User: The target is glutamyl-tRNA amidotransferase, possibly just one domain of it: MTILDRLNADLKTAMRSRDAERLSTLRMAISAMTYRRIERNEQLSEEDQADVLRKQVKQRDDAIEEFTKGGRPELAAKELREREILSTYLPAELTPEELRAQVHQMLAPLGQPLAFGAAMKAVMAQLKDRASGKAIQEAVREALAAKQA
The starting antibody Fv, with heavy (HC) and light (LC) chains each numbered sequentially, is: VH: DVQLQESGPSLVKPSQTLSLTCSVTGDSITDDFWSWIRKFPGNRLEYMGYVIDDDFPFYNPSLKSRISITRDTSKNQYYLDLNSVTTEDTATYYCANFDGIYWGQGTLVTVSA VL: DIVLTQSPATLSVTPGNSVSLSCRASQSIYKNLHWYQQKSHESPRLLIKYASERISGIPSRFRGRGRGTRFRLSINSVETEDFGMYFCQQAAGESLTFGGGTKLEIK

In silico complex, binder last:
């Protein structure tokens, strides 16, 4: 089942149960998928669908920060609930331990010496959606230091 | 290019069923949700309902006992049936995708004795 | 149902001047508000989705803003092609509803 297939199935469930907040959130995500497909004039891959959702999550993260700074905690809480709903359709973020392990595993077969930029490019291609850029950066530095030791 | 075209009668008598077809070209109807919207004299718009897939519809509650929206994926068409019409159902009827990016040109349907 | 109240009902403007159209929701709809234009004898045209996201191909003089219950559509330097009806539509509730519209006409 693709992400879009899961969103559509859960939309029907939200309609039957009259869960208005979930319904509105899922409609927005599905509409974002539809608009992206129309812009590209082709079907969305699983990776494309995840990219659409990650942008939707980021918009809510930005709104949470804005409402928190503006002293509007009720609005920030609504944004957080929507963010949490959307996040269930994305791969879980890696723990720091899992991230270090995966970065080490990805860099192990690459030869020495390995430049930071080349290592970052390789790791970001696979893990940009599973951890923050800062966390990936730290894990890559740690792994490269270990290879030199 | 995606195109939508409404077809059906322009005149319907009171108490009859209004039946319209939306023909979609340039895209598969399985890739989107599909809506019917109407504009009354006086420029008021009403969202009548939409269909998701496998005939999973949502209907405006003001119409729910009278309206049916269905689709036929083999013909790439979807349909509106509105039962027991009155002169108050006189309107221009539009088919559109759910997000309102694609619209048909609209068809005026007059309900008159 | 969520009620959308558009104001003013009619707005007269000389081309070149700027205008702002209002849409107010009876309850919070977050950003779930879309703006349509409909000219005489044409189908509705989506201008802005989700309060502020301009649709590809819509001129930059159209800008949307708002969140919650209060929304505005601004048209900077109105052109003769901009005259017609403008509708807001909400997608937050189980039912999808339109506002009553604002007619933009030449002064």
């Amino acid at each position: 089942m693709t992400i879009l297939d899961r969103l559509n199935a859960d939309l029907k469930t939200a309609m039957r149960s009259r869960d208005a907040e979930r319904l509105s959130t899922l409609r927005m995500a599905i509409s974002a998928m539809t608009y992206r497909r129309i812009e590209r004039n082709e079907q969305l891959s699983e990776e494309d669908q995840a990219d659409v959702l990650r942008k939707q999550v980021k918009q809510r993260d930005d709104a949470i920060e804005e409402f928190t700074k503006g002293g509007r905690p009720e609005l920030a809480a609504k944004e957080l609930r929507e963010r949490e709903i959307l996040s269930t359709y994305l791969p879980a973020e890696l723990t720091p331990e899992e991230l270090r392990a995966q970065v080490h595993q990805m860099l192990a077969p690459l030869g020495q010496p390995l430049a930071f930029g080349a290592a970052m490019k390789a790791v970001m291609a696979q893990l940009k959606d599973r951890a923050s850029g800062k966390a990936i950066q730290e894990a890559v530095r740690e792994a490269l230091a270990a290879k030199q030791a | 290019d995606v195109q939508l075209q409404e077809s059906g009668p322009s005149l319907v008598k009171p108490s009859q069923t209004l039946s319209l077809t939306c023909s979609v070209t340039g895209d598969s109807i399985t890739d989107d949700f599909w809506s019917w919207i109407r504009k009354f004299p006086g420029n008021r718009l009403e969202y009548m309902g939409y269909v998701i897939d496998d005939d999973f519809p949502f209907y405006n509650p003001s119409l729910k006992s009278r309206i049916s929206i269905t689709r036929d994926t083999s013909k790439n068409q979807y349909y509106l049936d509105l039962n027991s019409v009155t002169t108050e159902d006189t309107a221009t009827y539009y088919c559109a995708n759910f997000d309102g990016i694609y619209w048909g040109q609209g068809t005026l349907v007059t309900v008159s004795a | 149902d969520i009620v959308l109240t558009q104001s003013p009902a009619t707005l007269s403007v000389t081309p070149g001047n700027s205008v702002s159209l209002s849409c107010r929701a009876s309850q919070s709809i977050y950003k779930n508000l879309h703006w349509y234009q409909q000219k005489s004898h044409e189908s509705p045209r989506l201008l802005i989705k989700y309060a502020s996201e301009r649709i590809s191909g819509i001129p930059s003089r159209f800008r949307g803003r708002g969140r919650g219950t209060r929304f505005r559509l601004s048209i900077n330097s109105v052109e003769t092609e901009d005259f017609g009806m403008y509708f807001c539509q909400q997608a937050a509730g189980e039912s999808l509803t339109f506002g009553g519209g604002t007619k933009l006409e030449i002064k």

Reply: All structures and binding effects here are computed rather than measured, so they may be mistaken.

User: In CDR-L1, LC Tyr30 lies against target Lys78 and Glu79, hydrogen-bonding to the latter, while LC Lys31 has no lasting contact. Could LC Tyr30Trp/Lys31Pro give a tighter predicted hold?

Reply: Yes, a tighter hold is predicted, so this becomes the parent sequence, the best so far and the base for further replacements. Trp30 rests on target Ala63 and Glu79 and makes a backbone hydrogen bond with Lys78. Pro31 meets target Met28, and HC Asp54 gains a salt bridge to target Lys12. Added nonpolar contact may help, though neither replacement can be credited alone.

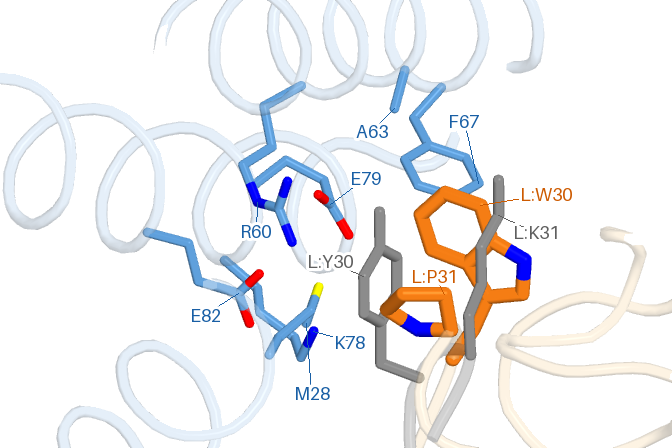
LC Tyr30Trp/Lys31Pro near target Met28, Ala63, Lys78 and Glu79, with old side chains gray, new ones orange and target residues blue. The close-ups each come from a single predicted structure, whose polar contacts are dashed; only those that persist from model to model count as bonds in the text.

User: HC Phe56 in CDR-H2 covers target Lys12, Met15 and Arg16. In CDR-L3, LC Ala91 has a backbone hydrogen bond with target Arg27, and LC Glu94 a salt bridge to target Arg18. My budget covers only predicted improvements. Does HC Phe56Val with LC Ala91Val/Glu94Leu qualify?

Reply: It doesn't; predicted binding goes down. Val56 no longer reaches target Arg16, Val91 loses the hydrogen bond, and Leu94 keeps its packing but cannot pair charges. HC Asp32 also loses its salt bridge to target Arg37. Any of these could contribute.

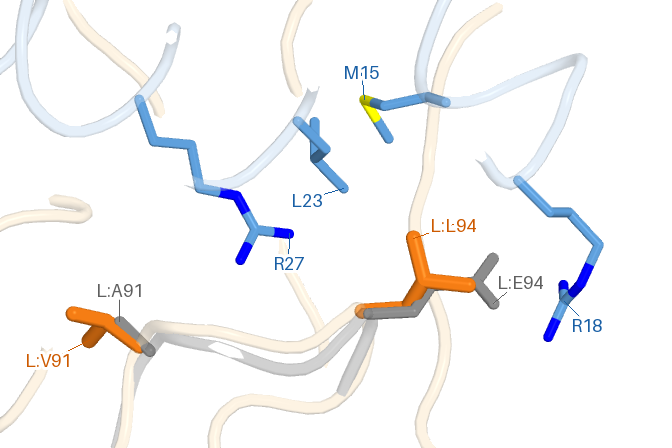
LC Ala91Val/Glu94Leu beside target Arg18, Leu23 and Arg27.

User: LC Ser28 in CDR-L1 only grazes target Leu75. Is LC Ser28Met expected to hold on as well as the parent sequence?

Reply: No, it is modelled to hold on far less well. Met28 settles against target Leu75, while the distant HC Asp54 loses its bridge to target Lys12. These contacts don't explain so large a drop.

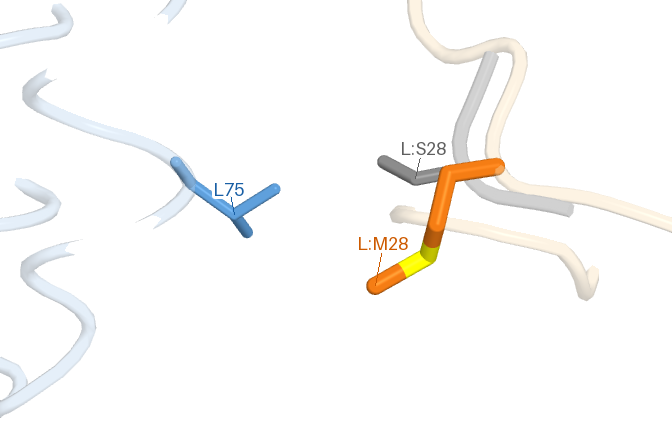
LC Ser28Met next to target Leu75.

User: HC Phe56 spans target Lys12, Met15 and Arg16, while LC Ser52 in CDR-L2 has no persistent contact. True or false: HC Phe56Val with LC Ser52Glu is predicted to bind less tightly than the parent sequence.

Reply: True, much less tightly in the prediction. Glu52 finds no partner, Val56 again falls short of target Arg16, and HC Asp53 loses its salt bridge to target Lys12. Valine may be too small to cover these long side chains, although it is never tried alone.

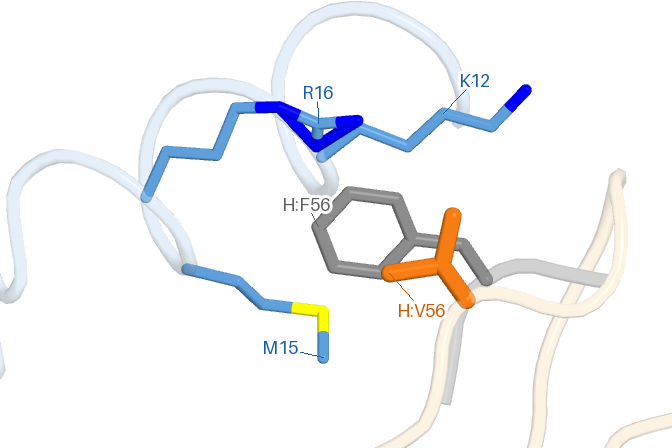
HC Phe56Val facing target Lys12, Met15 and Arg16.

User: HC Phe58 in CDR-H2 just brushes target Met15. Would HC Phe58Trp be expected to outcompete the parent sequence?

Reply: Yes, the prediction suggests it would, and it becomes the parent sequence. Trp58 still only brushes target Met15, so the contacts leave the gain unexplained. The larger ring might support the neighboring loop.

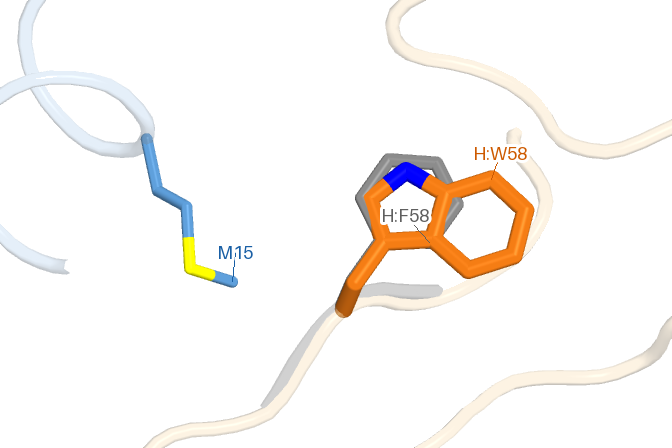
HC Phe58Trp beside target Met15.

User: In CDR-H2, HC Ile52 sits against target Leu11 and Lys12, and HC Pro57 skims target Met15. LC Trp30 contacts target Ala63, Lys78 and Glu79. Could HC Ile52Leu/Pro57Trp with LC Trp30Glu tighten the modelled hold?

Reply: No, a far looser hold is predicted, with no reliable placement on the target. New contacts therefore can't be read. Losing proline could loosen the loop, and glutamate could be repelled by target Glu79, but both are guesses.

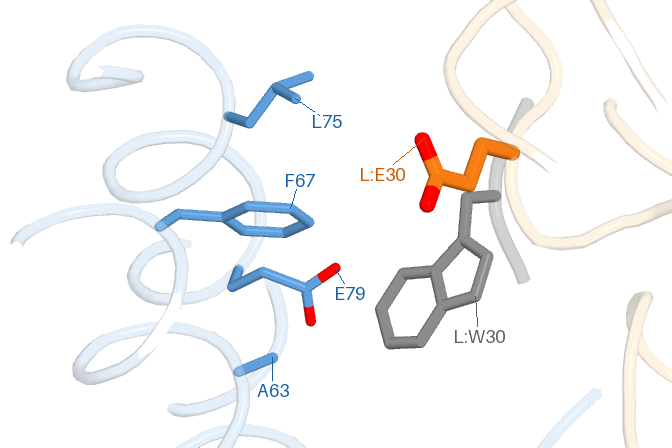
LC Trp30Glu with target Ala63, Phe67, Leu75 and Glu79.

User: LC Glu94 lies along target Arg18 and Leu23 and pairs with the arginine's charge. Does LC Glu94Ile earn a place in my budget for predicted improvements?

Reply: It doesn't; predicted binding is flat, so the parent sequence stays. Ile94 rests on target Arg18 and Ala20, with a backbone hydrogen bond to Arg27. HC Phe33 gains contact with target Asn8, while HC Tyr50 loses target Met15 and HC Asp54 loses target Lys12. The Arg18 salt bridge seems dispensable, perhaps because other contacts compensate.

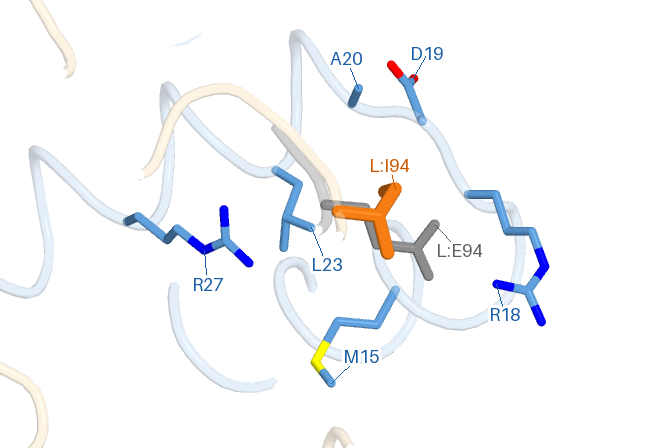
LC Glu94Ile among target Arg18, Ala20, Leu23 and Arg27.

User: HC Trp58 lightly touches target Met15, as LC Ser28 does target Leu75 and Lys78. Is HC Trp58Glu with LC Ser28Glu predicted to hold on as well as before?

Reply: No, its computed hold is weaker. Glu58 remains peripheral, and Glu28 leans on target Leu75 and Lys78 without a salt bridge. Despite new hydrogen bonds elsewhere, the HC Tyr50 and Asp54 contacts with target Met15 and Lys12 vanish, and HC Lys64 approaches the like-charged target Arg18. Giving up the favorable tryptophan may be part of the cost.

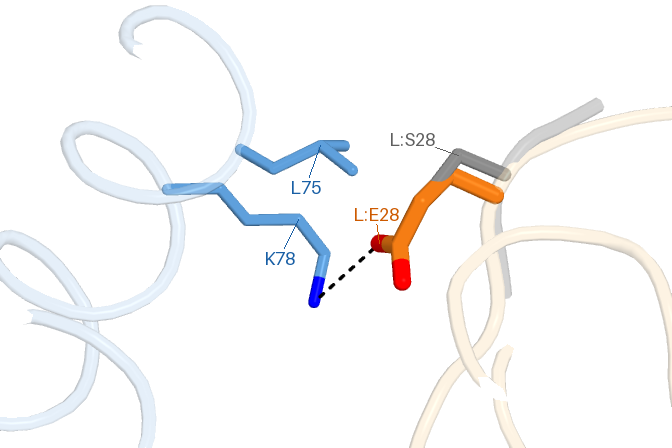
LC Ser28Glu near target Leu75 and Lys78.

User: HC Tyr102 in CDR-H3 rests on target Ile38. True or false: HC Tyr102Arg has weaker predicted binding than the parent sequence.

Reply: True, it is expected to bind less tightly. Arg102 still reaches target Ile38, but a flexible, charged chain probably covers this hydrophobic helix residue less well than a ring does.

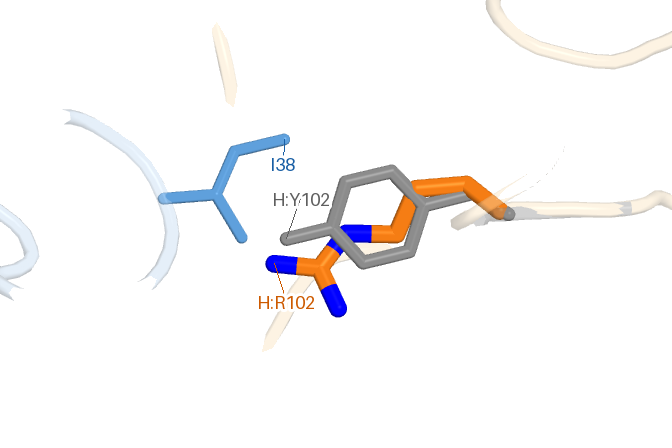
HC Tyr102Arg against target Ile38.

User: HC Asp53 pairs with target Lys12, LC Tyr50 in CDR-L2 lies on target Met28, and LC Ala91 has its backbone bond with target Arg27. Would HC Asp53Asn with LC Tyr50Leu/Ala91Ile outcompete the parent sequence in the model?

Reply: No, it would be expected to lose badly, and no dependable binding position emerges. A charge and an aromatic ring disappear together. Position 91 may also lack room for a branched side chain, which would fit the earlier valine design, but no cause is isolated.

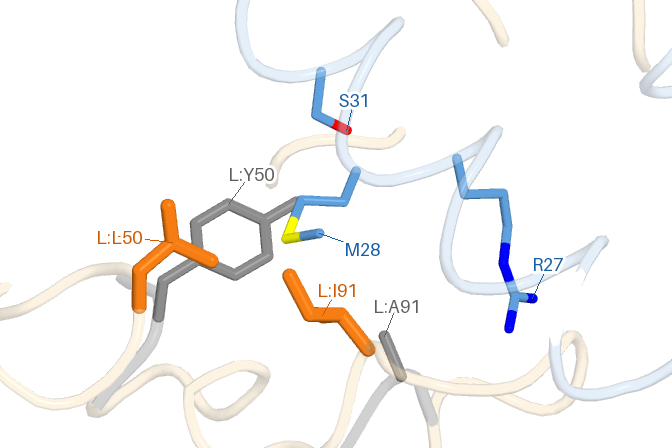
LC Tyr50Leu/Ala91Ile near target Arg27, Met28 and Ser31, with the variant laid onto the parent sequence's pose.

User: HC Phe33 in CDR-H1 nestles against target Leu11 and Ile30, and LC Asn32 in CDR-L1 grazes target Ser24 and Met28. Could HC Phe33Met with LC Asn32Asp strengthen the predicted hold?

Reply: No, the predicted hold is much looser. Asp32 of the LC meets target Met28, but Met33 hardly reaches its hydrophobic partners. HC contacts with target Lys12, Met15 and Arg37 are also lost. The patch may need a broad ring, though a charge against methionine could hurt too.

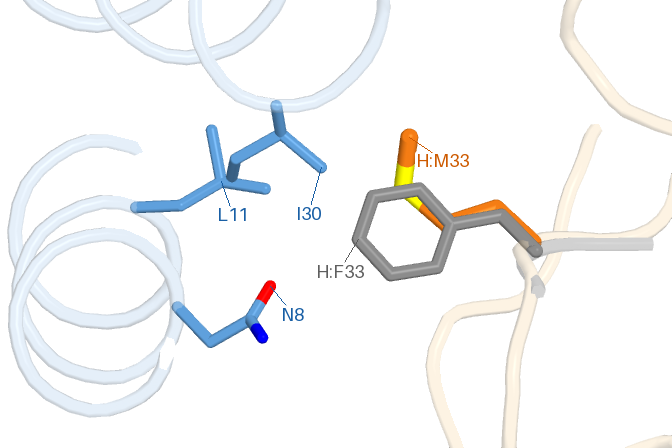
HC Phe33Met with target Asn8, Leu11 and Ile30.

User: In CDR-H3, HC Phe98 lies against target Arg27, and HC Ile101 against target Tyr35. Does HC Phe98Ile/Ile101Thr qualify as a predicted improvement?

Reply: It doesn't; computed binding falls sharply, and the binder's placement becomes uncertain. Aromatic rings suit arginine's flat, charged end, and isoleucine offers tyrosine more nonpolar surface than threonine does, so either loss could matter.

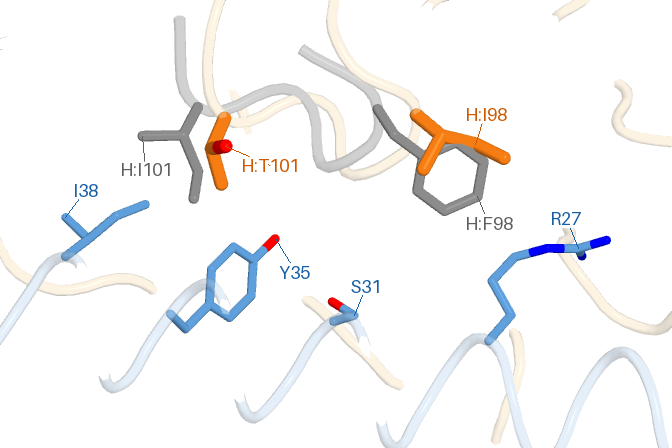
HC Phe98Ile/Ile101Thr along target Arg27, Ser31, Tyr35 and Ile38.

User: HC Asp53 in CDR-H2 forms a salt bridge with target Lys12. Is HC Asp53Tyr expected to hold on as well as before?

Reply: No, it holds on less well in the model. Tyr53 lies against target Asn8 and Ala9 and hydrogen-bonds to the Asn8 backbone. That apparently fails to make up for losing a small acidic residue near the lysine.

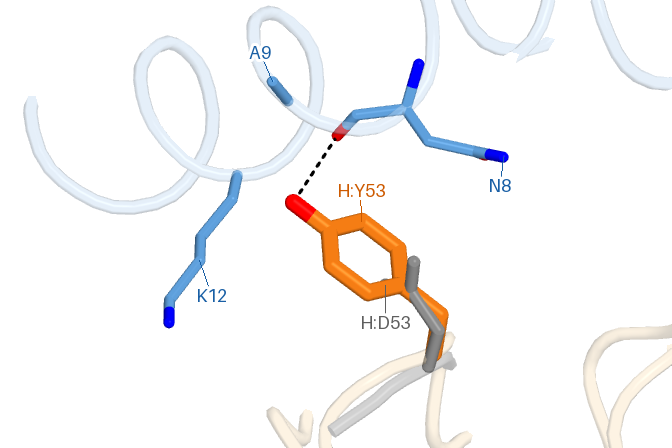
HC Asp53Tyr near target Asn8, Ala9 and Lys12.

User: HC Phe33 covers target Leu11 and Ile30, while LC Glu53 in CDR-L2 makes slight contact with target Gln59. True or false: HC Phe33Pro with LC Glu53Asp is predicted to bind less tightly than the parent sequence.

Reply: True, predicted binding is far weaker, with no trustworthy arrangement of the complex. Proline removes the ring and constrains the backbone, making it the likelier cause, though shortening the LC acid could contribute.

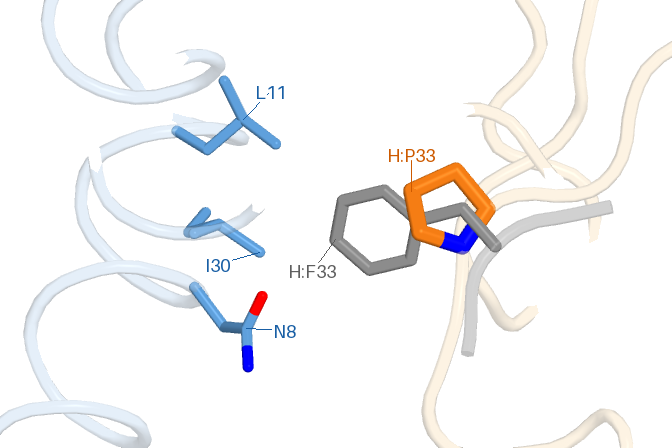
HC Phe33Pro facing target Asn8, Leu11 and Ile30.

User: HC Phe56 covers target Lys12, Met15 and Arg16, and LC Trp30 contacts target Ala63, Lys78 and Glu79. LC Ala92 skims target Ala20, Ser24 and Arg27. Would HC Phe56Leu with LC Trp30Glu/Ala92Leu be expected to outcompete the parent sequence?

Reply: No, it is predicted to lose by a wide margin. The binder moves to another site, with Leu56 on target Gly133, Lys134 and Gln137, Glu30 grazing target Pro113, and Leu92 meeting target Pro113 and Phe116. Removing aromatics from both chains may undermine the original fit.

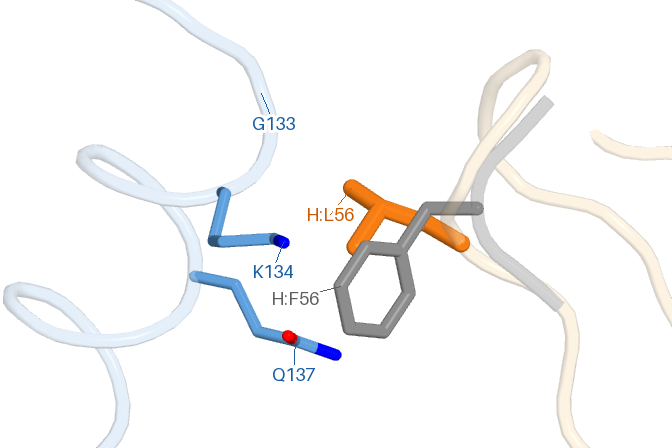
HC Phe56Leu near target Gly133, Lys134 and Gln137, with the old binder laid onto the new pose.

User: HC Asp31 in CDR-H1 has a backbone hydrogen bond with target Arg37 and another bond to Gln43. LC Trp30 contacts target Ala63, Lys78 and Glu79, and LC Asn32 grazes target Ser24 and Met28. Could HC Asp31Ser with LC Trp30Tyr/Asn32Tyr give a tighter predicted hold?

Reply: Yes, the modelled hold is tighter, making this the parent sequence. HC Ser31 keeps only the Arg37 bond. The restored Tyr30 lies on target Phe67 and retains the Lys78 backbone bond. Tyr32 fits against target Ser24, Met28 and Glu82 and hydrogen-bonds to Arg60 and Glu82. Its long ring and hydroxyl plausibly bridge helices that asparagine cannot, though its share of the gain isn't isolated.

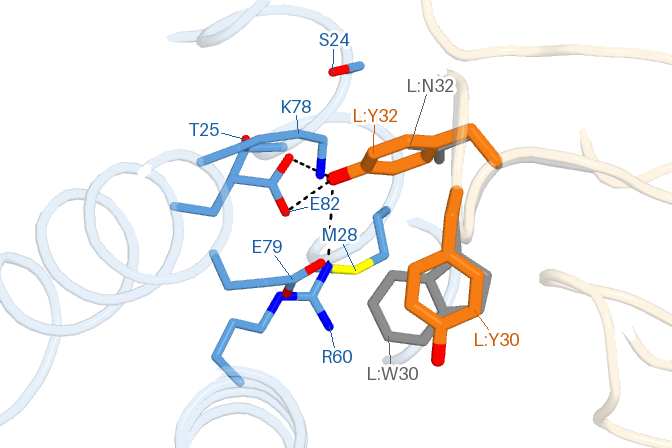
LC Trp30Tyr/Asn32Tyr among target Ser24, Met28, Arg60, Lys78 and Glu82.

User: Which design is best overall, and what does this target want from a binder?

Reply: That last design is best, with far stronger predicted binding than the start and a confidently modelled interface. It carries HC Asp31Ser/Phe58Trp and LC Lys31Pro/Asn32Tyr: VH: DVQLQESGPSLVKPSQTLSLTCSVTGDSITSDFWSWIRKFPGNRLEYMGYVIDDDFPWYNPSLKSRISITRDTSKNQYYLDLNSVTTEDTATYYCANFDGIYWGQGTLVTVSA VL: DIVLTQSPATLSVTPGNSVSLSCRASQSIYPYLHWYQQKSHESPRLLIKYASERISGIPSRFRGRGRGTRFRLSINSVETEDFGMYFCQQAAGESLTFGGGTKLEIK

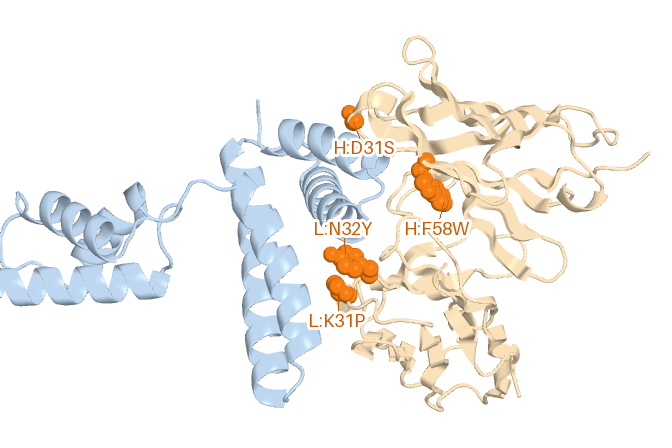
The final complex, with the target pale blue, the binder pale orange and side chains that differ from the start as orange spheres.

The predictions favor aromatic and hydrophobic side chains across the target's helices. HC Phe33 and Ile52 cover target Leu11, HC Phe56 spans target Lys12, Met15 and Arg16, and HC Phe98, Ile101 and Tyr102 meet target Arg27, Tyr35 and Ile38, respectively. LC Pro31, Tyr32 and Tyr50 suit the region around target Met28, and LC 30 appears to need an aromatic ring. Tryptophan is preferred at HC 58 despite little direct contact.

They also favor acids near the target's positive charges: HC Asp27 and Asp32 at Arg37, and HC Asp53 and Asp54 around Lys12, with Asp53 ending up bonded to target Asn8. Backbone bonds from LC Ala91 and Gly93 hold target Arg27, while LC 94 tolerates glutamate or isoleucine.

The clearest replacements to avoid are LC Ser28Met, HC Tyr102Arg and HC Asp53Tyr, each predicted to weaken binding on its own. Removing the interface's other rings or enlarging LC Ala91 also looks unfavorable, though that evidence comes only from combined replacements.